A glutamate stood out on this target, its negative charge sitting beside a largely hydrophobic helical surface, so that a binder had to accommodate both. The target was a DUF4142 domain-containing protein from an unclassified Mesorhizobium, possibly just one domain of it, and the starting design was a 74-residue minibinder with three helices.

Target sequence: MLRNSVFAIVTAGLMAAGGASASEFGNIFGSSEARQASSVASAAALEGIARLIRGIQVRELRAGDGAEDFSAAANAFADAADKMDKLLEGEFPDTPLSDEQVARVKSQLVPGTESYSLVENSKSMKDLYRGFSMKTRQLAGQMDGLSKQTNAFSIIAPMLVDYFRLANAVVIAQPA

Starting design: MTKSEKIFEANERKFAVLESEEDLTQKEKAGRIFEILSDFLDSVADDDDDDDDDELKDELFEAIRDYLKNYIAA

Folding the sequences together gives this model.
Amino acid sequence: MLRNSVFAIVTAGLMAAGGASASEFGNIFGSSEARQASSVASAAALEGIARLIRGIQVRELRAGDGAEDFSAAANAFADAADKMDKLLEGEFPDTPLSDEQVARVKSQLVPGTESYSLVENSKSMKDLYRGFSMKTRQLAGQMDGLSKQTNAFSIIAPMLVDYFRLANAVVIAQPA
Amino acid sequence: MTKSEKIFEANERKFAVLESEEDLTQKEKAGRIFEILSDFLDSVADDDDDDDDDELKDELFEAIRDYLKNYIAA
Repeated sequence: MLRNSVFAIVTAGLMAAGGASASEFGNIFGSSEARQASSVASAAALEGIARLIRGIQVRELRAGDGAEDFSAAANAFADAADKMDKLLEGEFPDTPLSDEQVARVKSQLVPGTESYSLVENSKSMKDLYRGFSMKTRQLAGQMDGLSKQTNAFSIIAPMLVDYFRLANAVVIAQPA
Repeated sequence: MTKSEKIFEANERKFAVLESEEDLTQKEKAGRIFEILSDFLDSVADDDDDDDDDELKDELFEAIRDYLKNYIAA
């Protein structure tokens, strides 16, 4: 039996303008070192995503509880957040968000969610990056909770969806 | 062996490559993860077993897939 109706509800995002970097925020940095550091933070998050997916598959096939994968995901997302926080501690461009950028990001988000409120309260790319780092660290905590079975998947899944919608919205909204 | 188990075993090989290859760029890593997720979504969509969590899992994996797709294209 196909349950494709859930997957068919895909909101077509606005086509991203121009060549954005290999990270959510790569094009806001003026130096190659800062761009590389942002890219390394994104790479740590990709490792977290891989282990999150694997942990869920392990549970689906009853090959285990996925604890090792969720623990590895927690570590990877915490490492990503640490790298993001280190960038914030240094010279970080305080580029204002334009009304057009805010509208593009919001168009990918659901009003009333934490990510929607985060965008509304951000005045600059630095504000948005700080909020994204905070949510990445929260994600690490949720993965740790899955690993230790102190968080149920049904409770955290909407928070995970909110996170990845924000990540996608930021990628799409990057300026040309 | 079920379709889901075949897809899981194939994805385990892809995970092993992802972990062992140090020369992959971030876009290549994202692409491998995108493939793994897409194959897993296909296996779940064909499953006759209705789990209470299925809709939440579908929503999460679609959000991750959308992110990876645009990350790769950017």

All structures and binding outcomes here came from prediction, and none was measured in an experiment. Each candidate carried several swaps in the binder and was compared with the parent, the best design up to that point. The glutamate was target E60.

## Candidate 1: F40Y, D58N, Y71V

The predicted effect on binding was roughly neutral, so the parent stayed. On helix 2, Y40 kept the phenylalanine's contact with target Q57 and added a hydrogen bond to E60. On helix 3, V71 gave up the tyrosine's hydrogen bond to the backbone of target A22 and its packing against A22 and L46. Position 58 made no lasting contact. A gain and a loss may have cancelled, or neither mattered much.

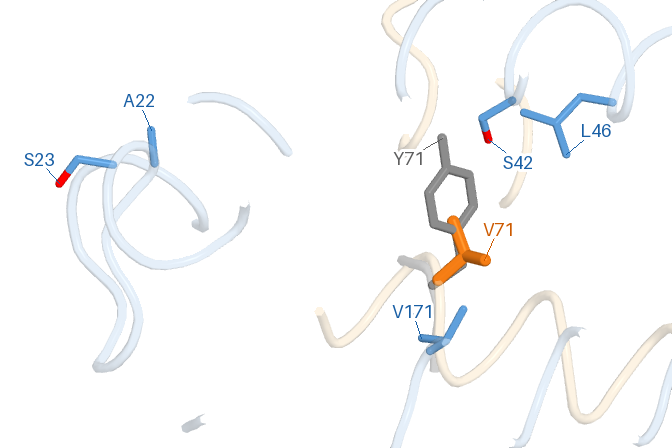
Y71V near target A22, S42, L46 and V171, with the old side chain gray, the new one orange and the target's residues blue. Each close-up shows one of several predicted models, with close polar atoms joined by dashes; a bond that most other predictions lack is treated as absent in the text.

## Candidate 2: A30M, L41F

Modelled binding deteriorated, and both swaps were dropped. On helix 2, the small A30 had rested against target L46, whereas methionine reached L14 and A43 as the binder shifted. F41 only grazed target I53. The extra bulk may have kept the helix from seating as before.

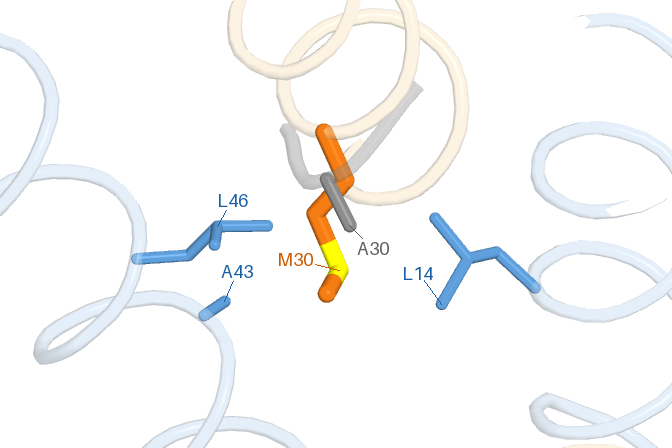
A30M with target L14, A43 and L46.

## Candidate 3: Q26W, I33Y, D48S

This set was predicted to be a large setback and was discarded. Binder Q26 had hydrogen-bonded to target S39, and I33 had packed against target L46 and A50. Neither aromatic replacement held a contact, and the binder moved, suggesting that one or both rings fitted poorly. Loop position 48 stayed clear of the target.

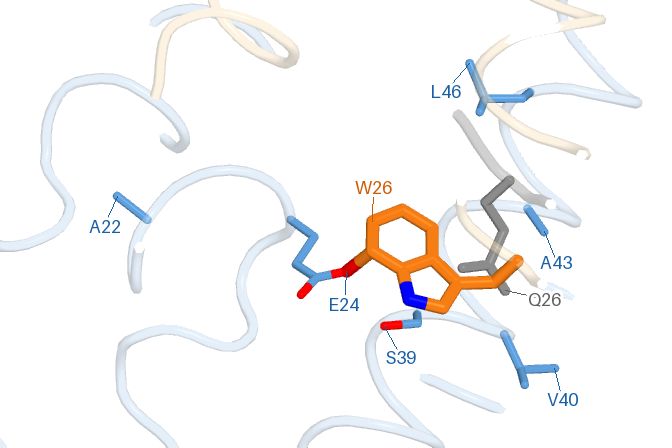
Q26W with target S39, V40, A43 and L46.

## Candidate 4: E12F, I33K

Predicted affinity diminished, so the parent was kept. On helix 1, F12 replaced a salt bridge to target R54 with simple packing. K33 left the hydrophobic patch at target L46 and A50 to pair with E47, and the pose changed. The new salt bridge apparently did not repay these losses.

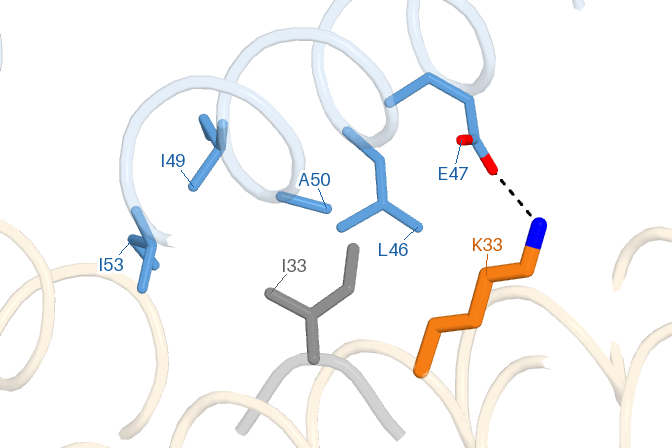
I33K with target L46, E47, A50 and I53.

## Candidate 5: D58N, Y67F

These swaps did not appreciably alter modelled binding and were not retained. Without its hydroxyl, F67 on helix 3 lost the hydrogen bond to target E24. It also let go of I49 and V171 while staying against A167 and N168. With N58 again making no steady contact, tyrosine seemed dispensable at 67.

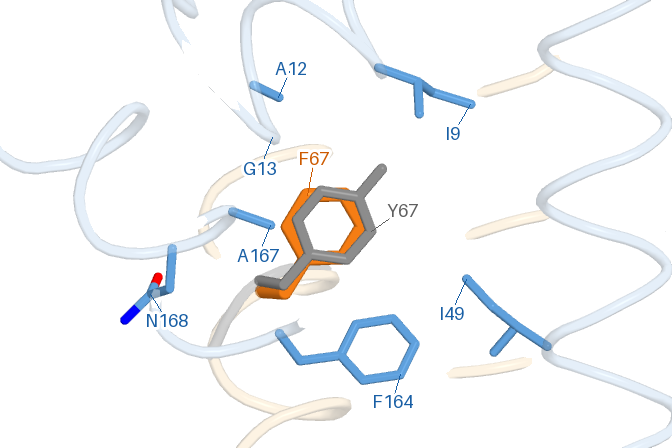
Y67F with target I49, F164, A167 and N168.

## Candidate 6: F40Y, V44L, K57R

The prediction was a better binder, which became the parent. Y40 hydrogen-bonded to target E60 and packed against both Q57 and L61, while L44 just brushed E60. On helix 3, R57 preserved the lysine's salt bridge to E60 and its contact with target F153.

All three swaps thus surrounded the glutamate, which can accept hydrogen bonds from both tyrosine and arginine. F40Y had brought no net gain in candidate 1, so the combination may have mattered, and no single swap could be credited.

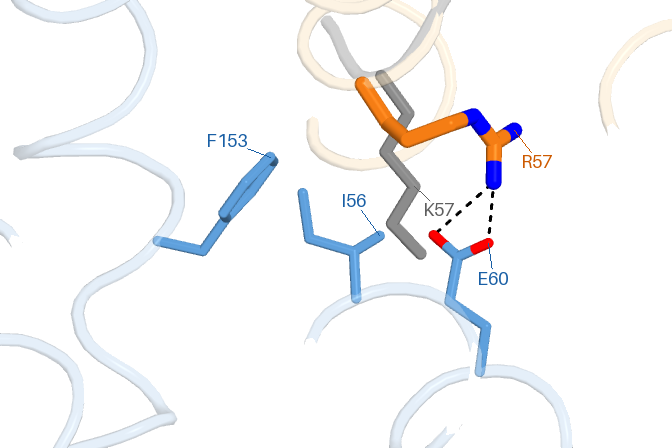
K57R with target I56, E60 and F153.

## Candidate 7: Q26V, Y67H

The computed effect on binding was favorable, and both swaps were carried forward in a new parent. V26 gave up the hydrogen bonds to target S39 but packed against S39, S42, A43 and L46. H67 kept the hydrogen bond to target E24 and lay against F164 and A167, leaving I49, N168 and V171.

Compact valine may have suited a spot where tryptophan had found no hold, and histidine offered a smaller ring that could still donate a hydrogen bond. Their separate contributions remained unknown.

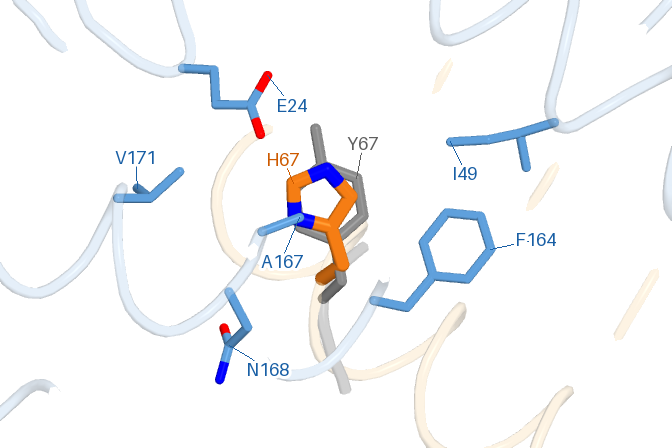
Y67H with target E24, I49, F164, A167, N168 and V171.

## Candidate 8: Y40A, R57K, A74Y

Binding weakened in the prediction, and the parent stood. A40 still touched target Q57 but lost the packing on L61 and the hydrogen bond to E60. K57 maintained the salt bridge to E60, and the terminal Y74 packed against target S21. Removing the ring at 40 was a plausible cause, though it was not tested alone.

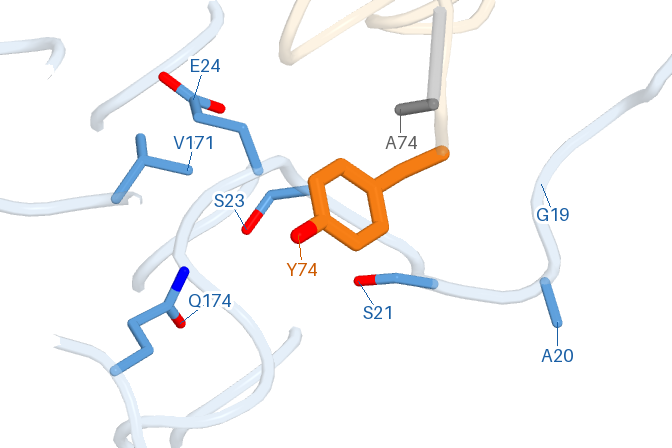
A74Y with target A20, S21, S23 and E24.

## Candidate 9: F8Y, I33F

This pair was likely a major setback and was rejected. In the parent, F8 on helix 1 lay against target L61 and A63, and I33 against L46 and A50. The candidate could not be placed reliably, so its contacts offered no explanation. As in candidate 3, however, a ring at 33 accompanied a steep predicted decline.

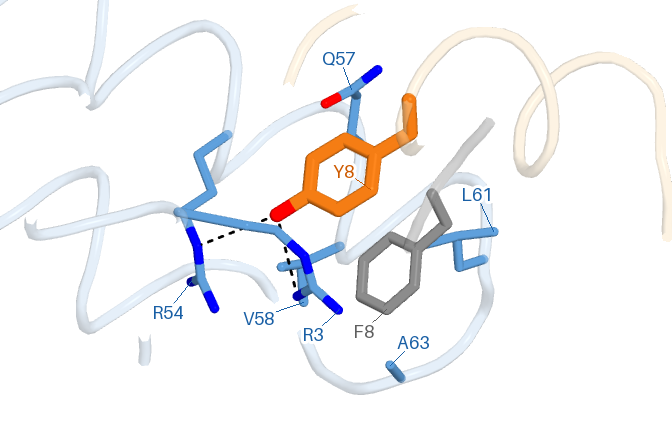
F8Y with target Q57, V58, L61 and A63.

## Candidate 10: I7V, D58N, N70S

Predicted affinity stayed near that of the parent, which remained in place. The shorter V7 lost touch with target L61, while neighboring F8 picked up Q57 and V58. S70 lost the hydrogen bond to target N168 but still packed against V171, and N58 remained unengaged. Both lost contacts appeared expendable.

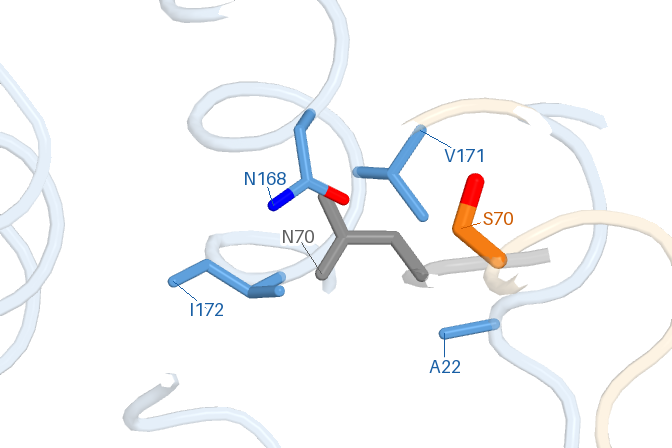
N70S with target N168, V171 and I172.

## Candidate 11: A10I, Y71V

In this binder, the swaps left expected binding about the same and were set aside. Position 10 on helix 1 had no steady contact either way. V71 still touched target E24 but lost the tyrosine's hydrogen bond to it and its packing on S42. Together with candidate 1, this suggested that position 71 contributed little.

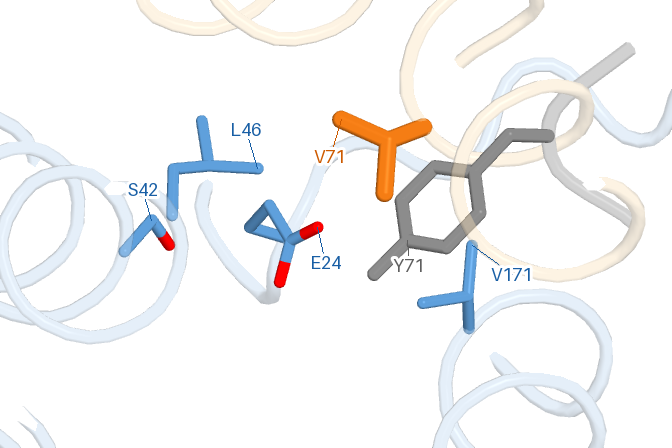
Y71V with target E24, S42, L46 and V171.

## Candidate 12: K6R, E21N, R32L

The model gave essentially no change in binding, and the parent was retained. These positions, in helix 1, the following loop and helix 2, made no lasting contact before or after. That probably explained why even altered charges were tolerated.

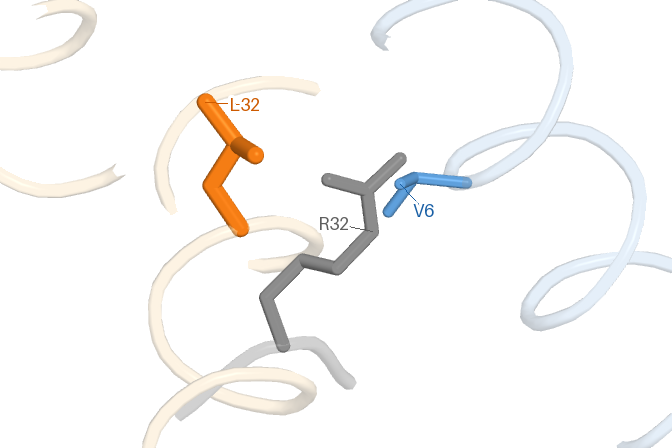
R32L with target V6.

## Candidate 13: K29Q, I36L

The predicted effect on binding was strongly unfavorable, and neither swap was kept. In the parent, K29 on helix 2 packed against target L46 and formed a salt bridge with E47, while I36 only skimmed Q57. No trustworthy pose emerged for the candidate. Neutral glutamine cannot form that salt bridge, a possible cause, although I36L could not be excluded.

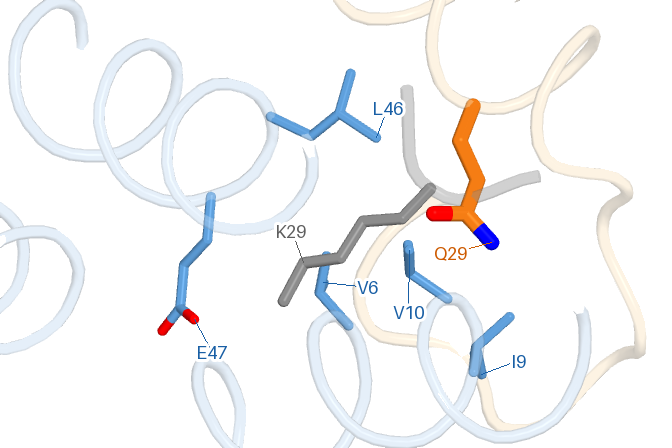
K29Q with target V10, L46 and E47.

## Candidate 14: K29R, Y40F

Modelled binding deteriorated sharply, leaving the parent unchanged. R29 kept the positive charge yet lost target L46 and E47, barely reaching V10. F40 could not hydrogen-bond to target E60 and, in a shifted pose, lay against I53, I56, Q57 and F153. Phenylalanine had served at 40 in the starting design, so lysine's particular shape at 29 may have mattered, but the swaps were not separated.

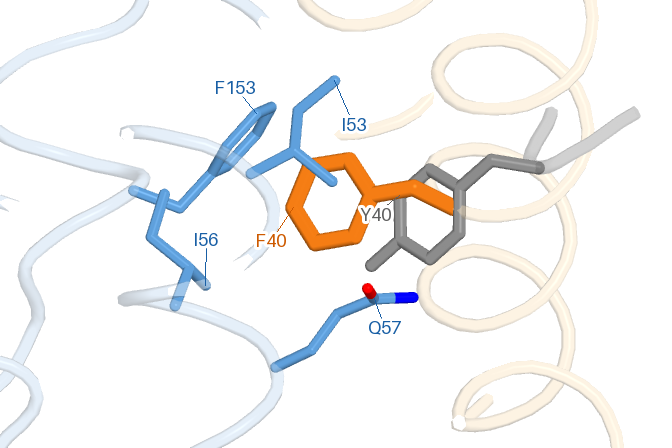
Y40F with target I53, I56, Q57 and F153, the old binder laid onto the new pose.

## Candidate 15: L37F, L60Q, L68R

These swaps were predicted to be a severe setback and were discarded. Binder L37 had packed against target I53, and L68 had lightly touched L46 and I49. Binder L60 had nestled among target F153, L160, V161 and F164. The candidate had no dependable pose to inspect. A polar amide would be expected to suit that hydrophobic cluster poorly, though the added ring or charge could also have hurt.

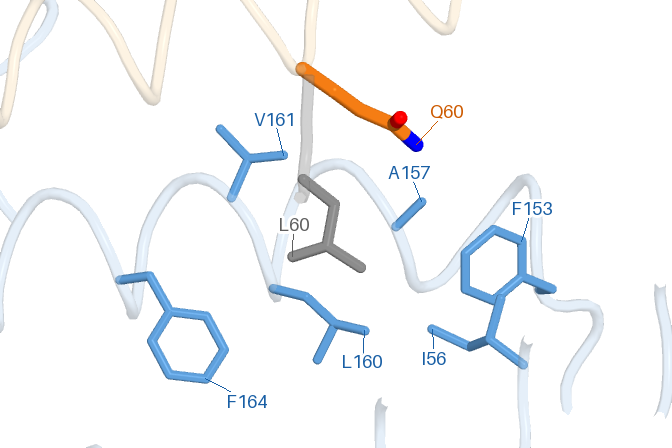
L60Q with target F153, L160, V161 and F164, the variant laid onto the earlier design's pose.

## What the target wanted

The best design was candidate 7, carrying Q26V, F40Y, V44L, K57R and Y67H. Its predicted binding was far better than that of the start, with a confidently modelled interface.

Final design: MTKSEKIFEANERKFAVLESEEDLTVKEKAGRIFEILSDYLDSLADDDDDDDDDELRDELFEAIRDHLKNYIAA

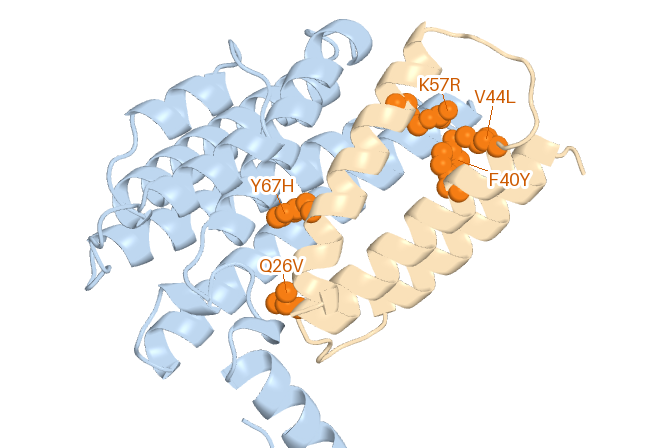
The whole final complex, with the target pale blue, the binder pale orange and the side chains that differ from the start as orange spheres.

The predictions favored compact nonpolar side chains at binder positions 26, 30 and 33, around target L46. Binder F15 and L37 covered target I53, F8 met L61, and binder L60 and I64 met F164. Some of these positions were never varied, so their roles rested on modelled contacts alone.

Around this core, the favored designs gave the target's charges suitable partners: tyrosine at 40 and arginine at 57 for E60, lysine at 29 for E47, histidine at 67 for E24, and glutamates at 12 and 59 for R54 and R165. Positions 7, 58, 70 and 71 tolerated the swaps tried, as did 6, 10, 21 and 32.

Since swaps always came in groups, the warnings were inferences. The predictions argued against bulky side chains at 26 and 30, rings or charge at 33, replacing lysine at 29, trimming 40 to alanine, and placing a polar group in the hydrophobic cluster around binder position 60.